Our target is a tail protein, with this sequence: MSTAFSKRMQGVGTLLLSKYGSTVTLVRKGQKTWDPVLGEYEWGPDVVLPLKAVPVPVNAGLVNGTTIQAGDVMVKADYSVVPKMDDKVQFSGEQWSVVAIEKKMVNDDVVAYFIQVRK

We start from this 64-residue minibinder: SNYLSEDELIKTLAESEGLSPKLLKRAAKLVKERQGIDFNTDDIFSPDELAEALLQAYDEIKNQ

A model of the two together, with the target as the first chain:
């Protein structure tokens, strides 16, 4: 039963983040291409993607000093952009590195991504 | 902005998802009663949980 309910959750989630979310962008390295003159691979230009999301500070009670550190932020993001571990996330004039990505699933559909980020 | 207005939420969901505004109002009331959620807030930190709660309540009412 992955169809009507989870698809509606996706639509409602996107709407909530569009109207009430923060200004967030995701920065991703461009594809690597072979340069025959230099005999090496070169990265393409960065890809900048608008991300419908809400950054939320990690609950201090969950901080353990290893996998969850003080100052970490959980970016609660829309399902429509699939994050990657090597992405950077920009909000509030700062750039953050992705530390972990959690899929939020309902009925075999991703309804949100929770992206843990760190400076 | 992070502000959530219940009336704007109901109107927008009805228009975007083809849901009954009347049933959405009843669903929102039920979610507030069951979970103590205030839909008139400037904090919306779990949009997936809000969407799930509201849509579950909507389906319950619709299927009565």
């Amino acid at each position: 039963m992955s169809t009507a309910f989870s698809k509606r959750m996706q639509g409602v989630g996107t709407l909530l983040l569009s109207k009430y979310g923060s200004t967030v962008t995701l920065v991703r390295k461009g594809q690597k291409t072979w340069d025959p003159v230099l005999g090496e691979y070169e990265w393409g230009p960065d890809v900048v993607l608008p991300l419908k999301a809400v950054p939320v500070p990690v609950n201090a009670g969950l901080v353990n000093g290893t996998t969850i550190q003080a100052g970490d932020v959980m970016v609660k993001a829309d399902y429509s952009v699939v994050p990657k571990m090597d992405d950077k996330v920009q909000f509030s004039g700062e750039q953050w590195s992705v530390v972990a990505i959690e899929k939020k699933m309902v009925n075999d559909d991703v309804v949100a991504y929770f992206i843990q980020v760190r400076k | 902005s992070n502000y959530l207005s219940e009336d704007e939420l109901i109107k927008t969901l009805a228009e975007s998802e083809g849901l009954s505004p009347k049933l959405l109002k009843r669903a929102a009331k039920l979610v507030k009663e069951r979970q103590g959620i205030d839909f008139n807030t400037d904090d919306i930190f779990s949009p997936d949980e809000l969407a799930e709660a509201l849509l579950q309540a909507y389906d319950e009412i619709k299927n009565q």

Every structure and outcome here reflects how a prediction model sees the interface, and none comes from an experiment.

## Mutant 1: I44E

Let's begin in a binder loop with I44E, which comes out behind the starting design, our reference, in the prediction. Ile44 has no stable contact with the target, yet with glutamate there the binder cannot be placed reliably. Perhaps the loop needs a nonpolar side chain to hold its shape.

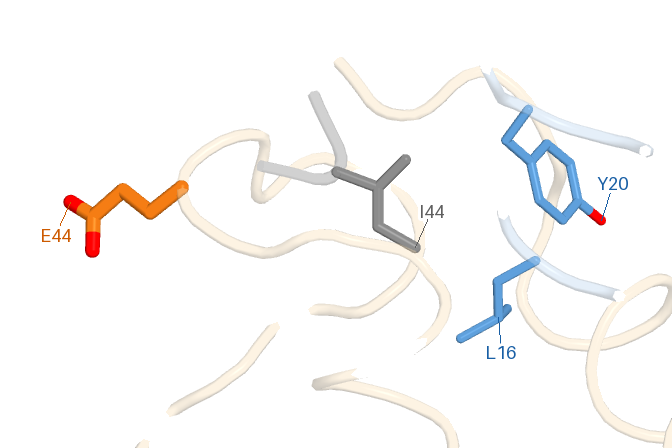
I44E laid onto the reference pose, with the old side chain in gray, the new one in orange, and target Leu16 and Tyr20 in blue. These views use one predicted model apiece and draw its polar contacts as dashes; a bond that most other predictions lack is treated as absent in the text.

## Mutant 2: S1D

At the binder's N-terminus, S1D is expected to reduce affinity. Ser1 makes no consistent contact in the reference, and adding a negative charge leaves the binding mode uncertain. The contacts don't tell us why.

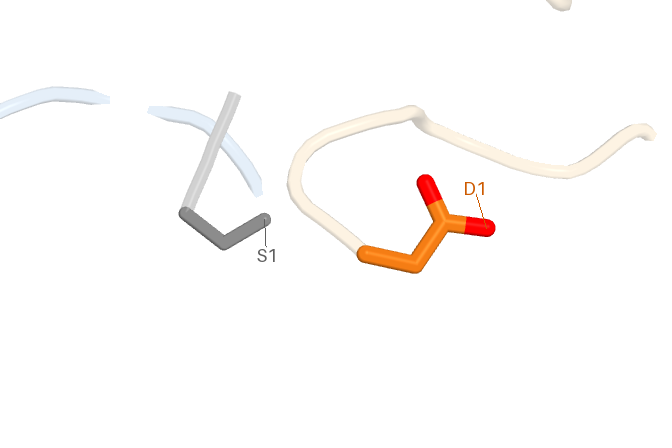
S1D superimposed on the reference pose, with no target residue near enough to draw.

## Mutant 3: Q56F

Now to the binder's third helix, where Q56F is predicted to be deleterious. Gln56 rests against target Phe5. You might imagine two aromatic rings pairing well, but no convincing complex emerges, possibly because the bulkier ring doesn't fit.

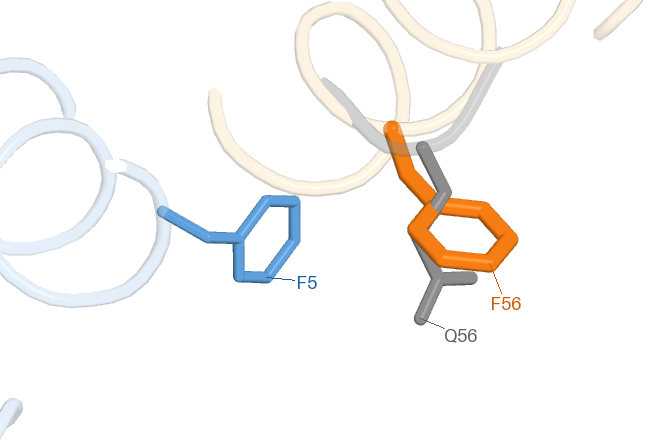
Q56F placed on the reference pose, with target Phe5.

## Mutant 4: F45I

With the loop mutation F45I, predicted affinity falls. Binder Phe45 only grazes target Lys76, and the isoleucine mutant has no dependable docking position. A side chain that branches close to the backbone may suit this loop poorly.

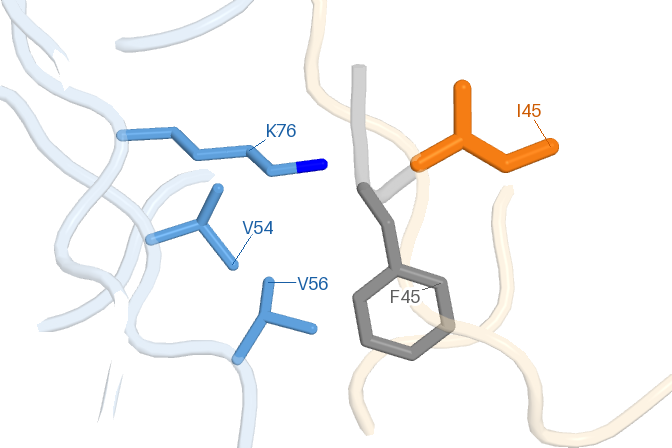
F45I with target Val54, Val56 and Lys76.

## Mutant 5: Y3L

Next comes Y3L, in the binder's N-terminal loop, and the modelled interface deteriorates. Tyr3 brushes target Tyr20, whereas leucine leaves the binder's placement in doubt. The tyrosine may matter more than that light contact suggests.

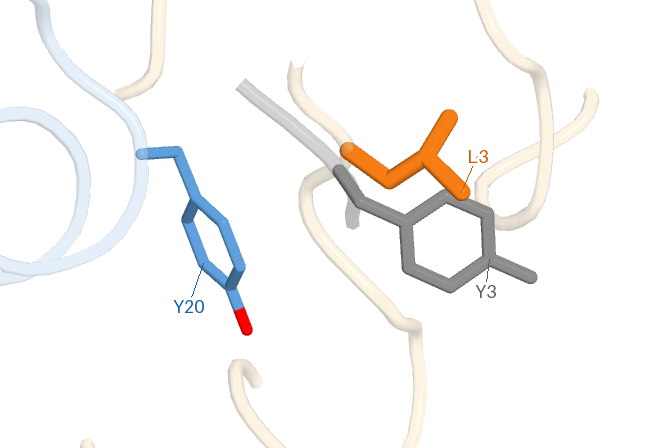
Y3L overlaid on the reference pose, with target Tyr20.

## Mutant 6: T12I

In the binder's first helix, T12I comes out behind in the prediction. Thr12 lies against target Leu15 and Lys19, and with isoleucine the complex becomes ill-defined. Threonine's hydroxyl plausibly makes it the better neighbour for a lysine. Our reference is still the starting design.

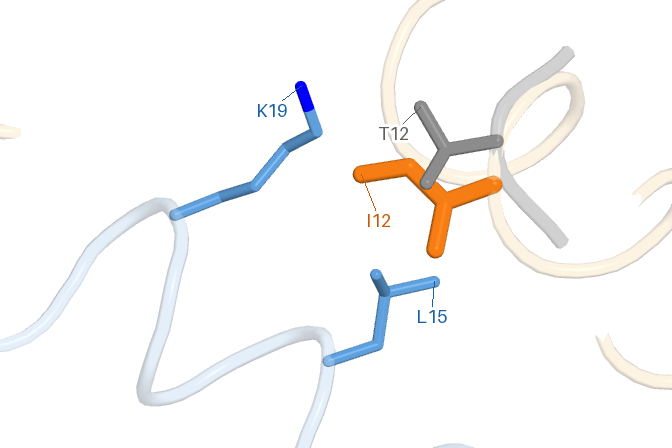
T12I set on the reference pose, with target Leu15 and Lys19.

## Mutant 7: D43R

D43R reverses a charge in the loop before the binder's third helix, and predicted affinity rises sharply. Aspartate has no lasting contact, while the longer arginine just reaches target Val56 and Pro57. Such faint contacts hardly explain so large a gain; easing the binder's net negative charge may contribute. We carry D43R forward in the new reference.

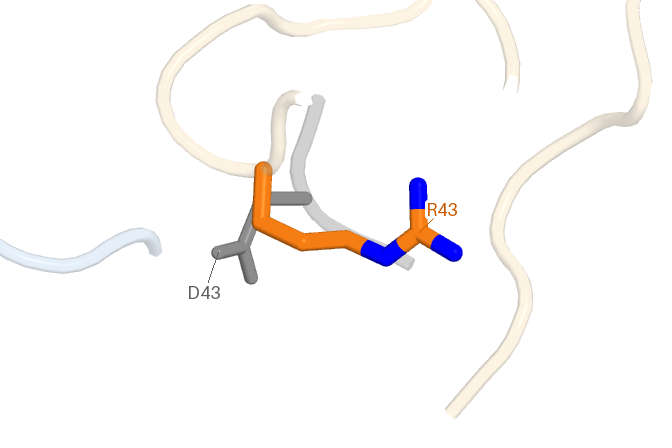
D43R with the old binder laid onto the new pose, and no target residue close enough to show.

## Mutant 8: L4P

Back in the N-terminal loop, L4P is predicted to be beneficial. Proline sits against target Tyr20 just as leucine does, and binder Thr12 gains a hydrogen bond to target Lys19. Proline restricts the backbone, so it may steady the loop while preserving a nonpolar contact. The reference now carries D43R and L4P.

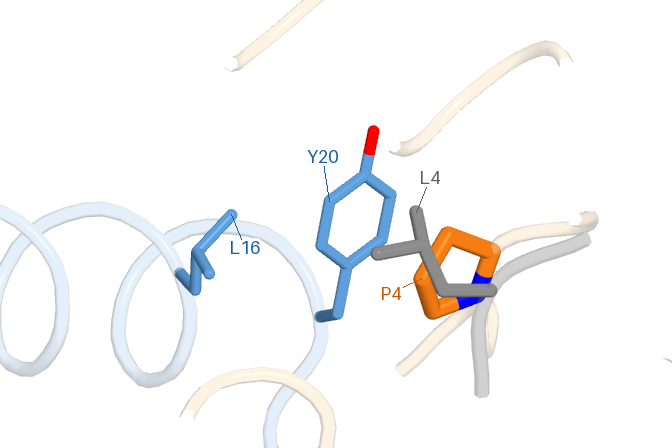
L4P with target Leu16 and Tyr20.

## Mutant 9: P4S

At the same position, P4S comes out far behind in the prediction. Where proline nestles against target Tyr20, serine gives no trustworthy arrangement of the chains. Small and polar, it probably lacks the nonpolar surface that both leucine and proline offer that ring.

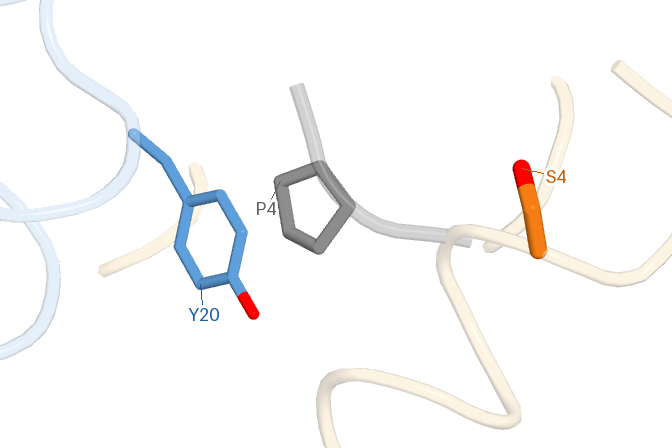
P4S laid onto the reference pose, with target Tyr20.

## Mutant 10: S46E

Just before the binder's third helix, S46E is expected to reduce affinity greatly. Ser46 tucks against target Lys76. Glutamate might seem a natural partner for lysine, but it finds no steady contact. Binder Ile44 also loses its backbone hydrogen bond to that lysine, and binder Pro47 and Asp48 come away from target Leu16 and Leu17, respectively. New packing between binder Thr12 and target Leu15 doesn't compensate. The larger, charged side chain seems to dislodge this whole segment.

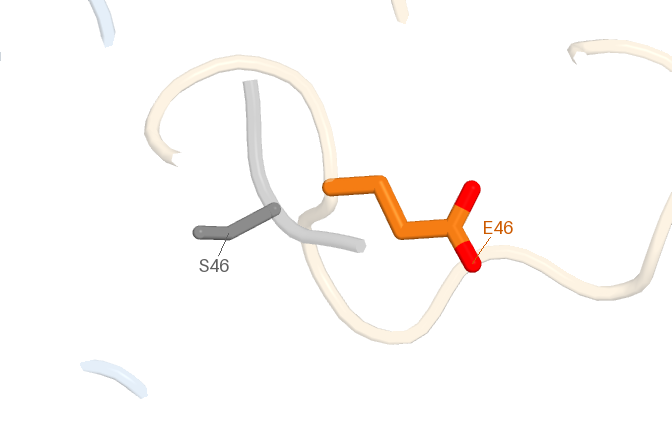
S46E with the old binder superimposed on the new pose, and no target residue within drawing range.

## Mutant 11: L13F

With L13F, in the first helix, the modelled interface deteriorates badly. Binder Leu13 lightly touches target Val12, and phenylalanine leaves the binder without a clear position. A light contact need not mean spare room: the rigid ring may crowd the interface or the binder's own core.

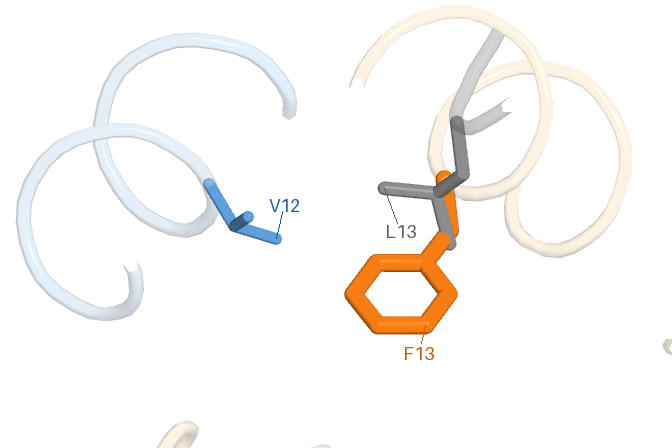
L13F with target Val12.

## Mutant 12: E52A

E52A trims a side chain on the third helix, and predicted affinity falls. Binder Glu52 lies across target Phe5 and Met9 while its carboxylate forms a salt bridge with target Lys104. Alanine merely skims that methionine.

Elsewhere, binder Ser46 and Leu55 pick up target Val54 and Val12, respectively. But binder Thr12 loses hydrogen bonds to target Lys19 and Tyr20, and binder Pro47 leaves target Leu16. Glutamate's reach and charge probably both count.

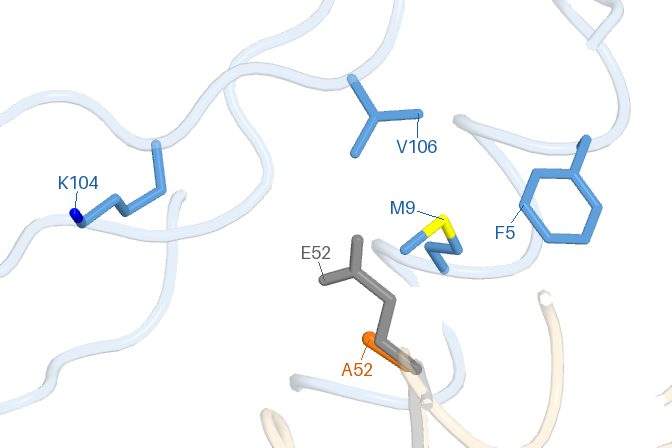
E52A with target Phe5, Met9, Lys104 and Val106.

## Mutant 13: I44V

The conservative loop mutation I44V is predicted to be neutral. The hydrogen bond to target Lys76 comes from the backbone and survives, while binder Gln56 gains contact with target Met1. Alongside I44E, this suggests that nonpolar character matters more than exact size. The reference keeps isoleucine.

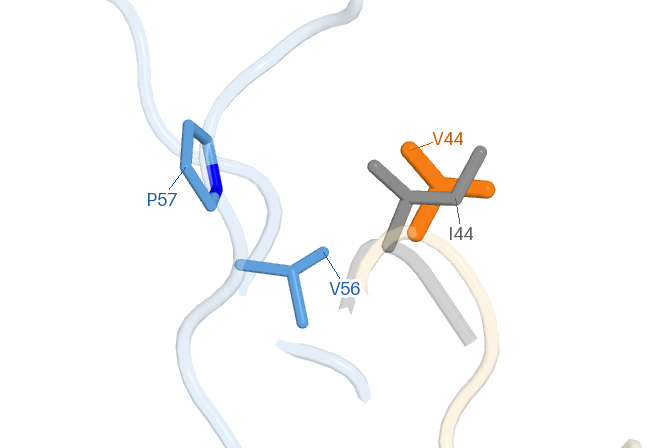
I44V with target Val56 and Pro57.

## Mutant 14: E17M

On the first helix, E17M is predicted to be strongly deleterious. Binder Glu17 leans on target Arg8 and Val12 and forms a salt bridge with the arginine. Methionine offers length but no comparable polar partner for that charge, which may be why its docking is unresolved.

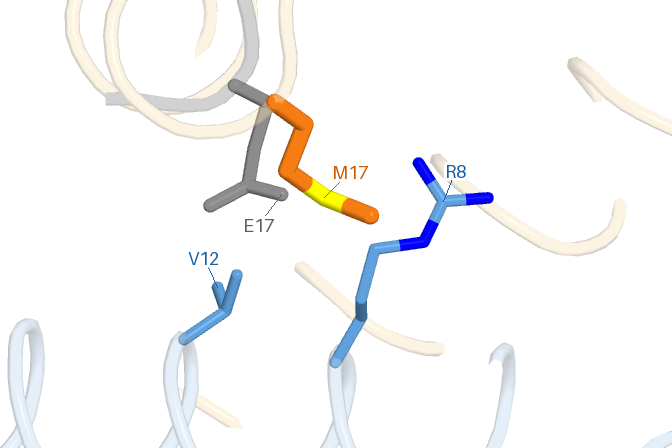
E17M with target Arg8 and Val12.

## Mutant 15: E52D

E52D keeps the charge on a shorter side chain, and it comes out behind in the prediction. Aspartate still meets target Met9, but loses target Phe5 and the salt bridge to target Lys104. Binder Leu55 gains target Val12 and binder Gln56 gains target Met9, while binder Thr12 and Pro47 lose the same contacts as in E52A. Apparently, charge without reach is not enough.

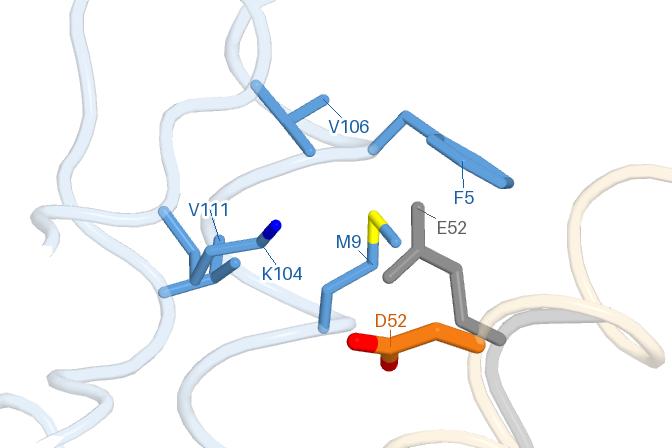
E52D with target Phe5, Met9, Lys104, Val106 and Val111.

## Mutant 16: F45H

With F45H, in the loop before the third helix, the modelled interface improves. Like phenylalanine, histidine only brushes target Lys76, so the contacts don't explain the gain. Recalling F45I, we might infer that a flat ring suits this spot, and a smaller, more polar one suits it better.

Notice that binder Thr12 loses its hydrogen bonds to target Lys19 and Tyr20, and binder Pro47 parts from target Leu16. Those same losses are therefore unlikely, by themselves, to explain E52A and E52D. F45H joins the reference.

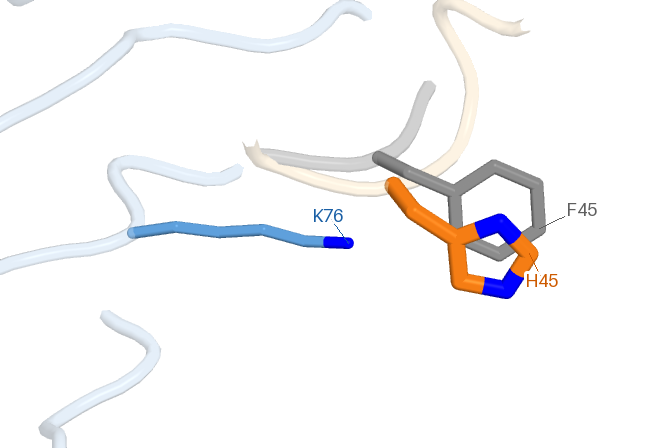
F45H with target Lys76.

## Mutant 17: E17Q

E17Q removes a charge from the first helix, and predicted affinity holds about level. Glutamine keeps the packing against target Arg8 and Val12 and replaces the salt bridge with a hydrogen bond. Compare methionine: a polar partner for the arginine seems to matter more than a full charge. Glutamate stays in the reference.

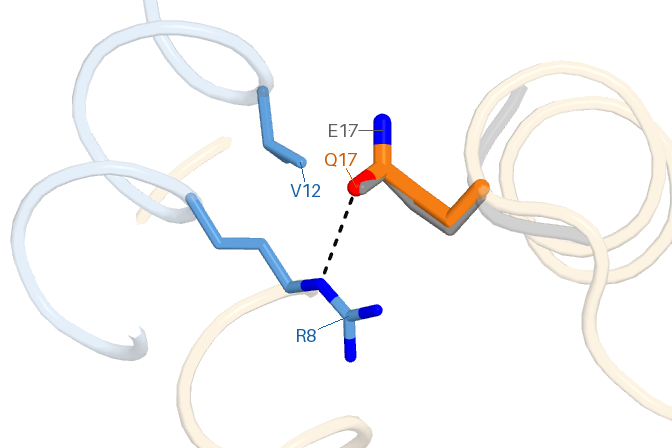
E17Q with target Arg8 and Val12.

## Mutant 18: N2D

Near the N-terminus, N2D comes out roughly even in the prediction. Binder Asn2 shares a backbone-to-backbone hydrogen bond with target Tyr20, whereas aspartate makes only glancing contact there. That bond appears dispensable, and the reference is unchanged.

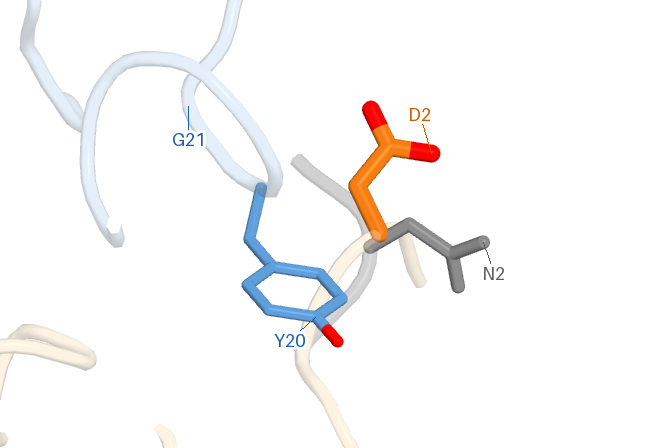
N2D with target Tyr20 and Gly21.

## Mutant 19: D48G

Early in the third helix, D48G is predicted to be neutral. Binder Asp48 rests on target Leu17, while glycine only skims target Met9 and Leu16. Binder Pro47 now meets target Leu16, and binder Leu55 meets target Met9, which may offset the missing side chain. The mutation is not carried forward.

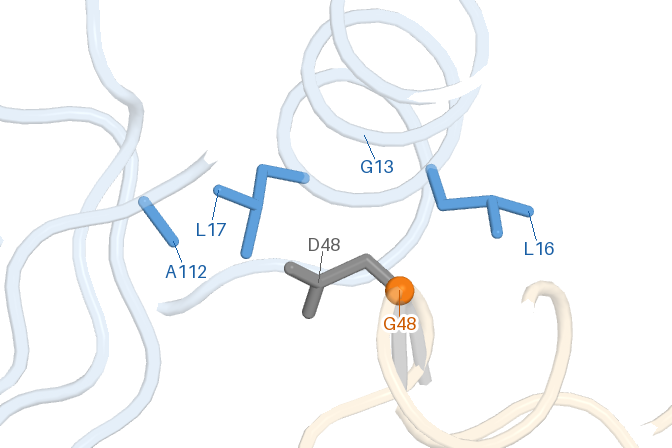
D48G with target Gly13, Leu16, Leu17 and Ala112.

## What the predictions favor

The best design combines L4P, D43R and F45H, and comes out far ahead of the start in the prediction, with a confidently modelled interface.

Here is its sequence: SNYPSEDELIKTLAESEGLSPKLLKRAAKLVKERQGIDFNTDRIHSPDELAEALLQAYDEIKNQ

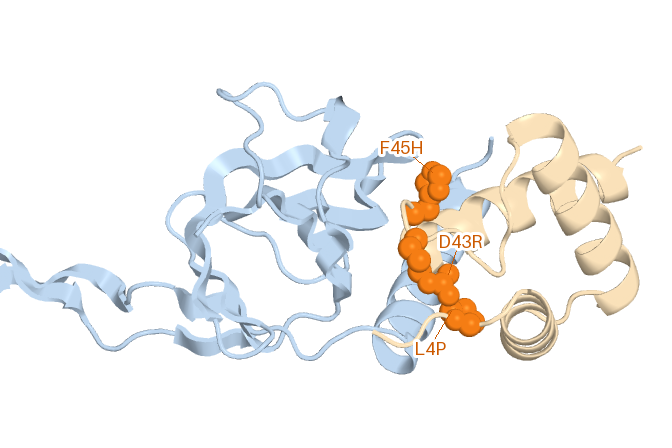
The whole final complex, with the target in pale blue, the binder in pale orange, and side chains that differ from the start as orange spheres.

So what does this target want? Along its helical face, the predictions favor aliphatic packing: binder Leu9 on target Leu16, binder Leu13 on target Val12, and binder Leu55 on target Phe5 and Val12. Around that patch they favor long polar side chains: glutamate or glutamine at binder position 17 for target Arg8, and glutamate at 52 to reach target Lys104.

Target Lys76 forms a salt bridge with binder Glu49 and also meets the preceding loop. There, the predictions prefer arginine at 43, isoleucine or valine at 44, histidine at 45 and the small serine at 46. In the binder's N-terminal loop, they favor Pro4 against target Tyr20.

They argue against phenylalanine at binder positions 13 and 56, acidic residues at 1, 44 and 46, and swapping in aliphatic side chains at 3, 12 and 45. They also disfavor serine at 4, methionine at 17 and shortening Glu52.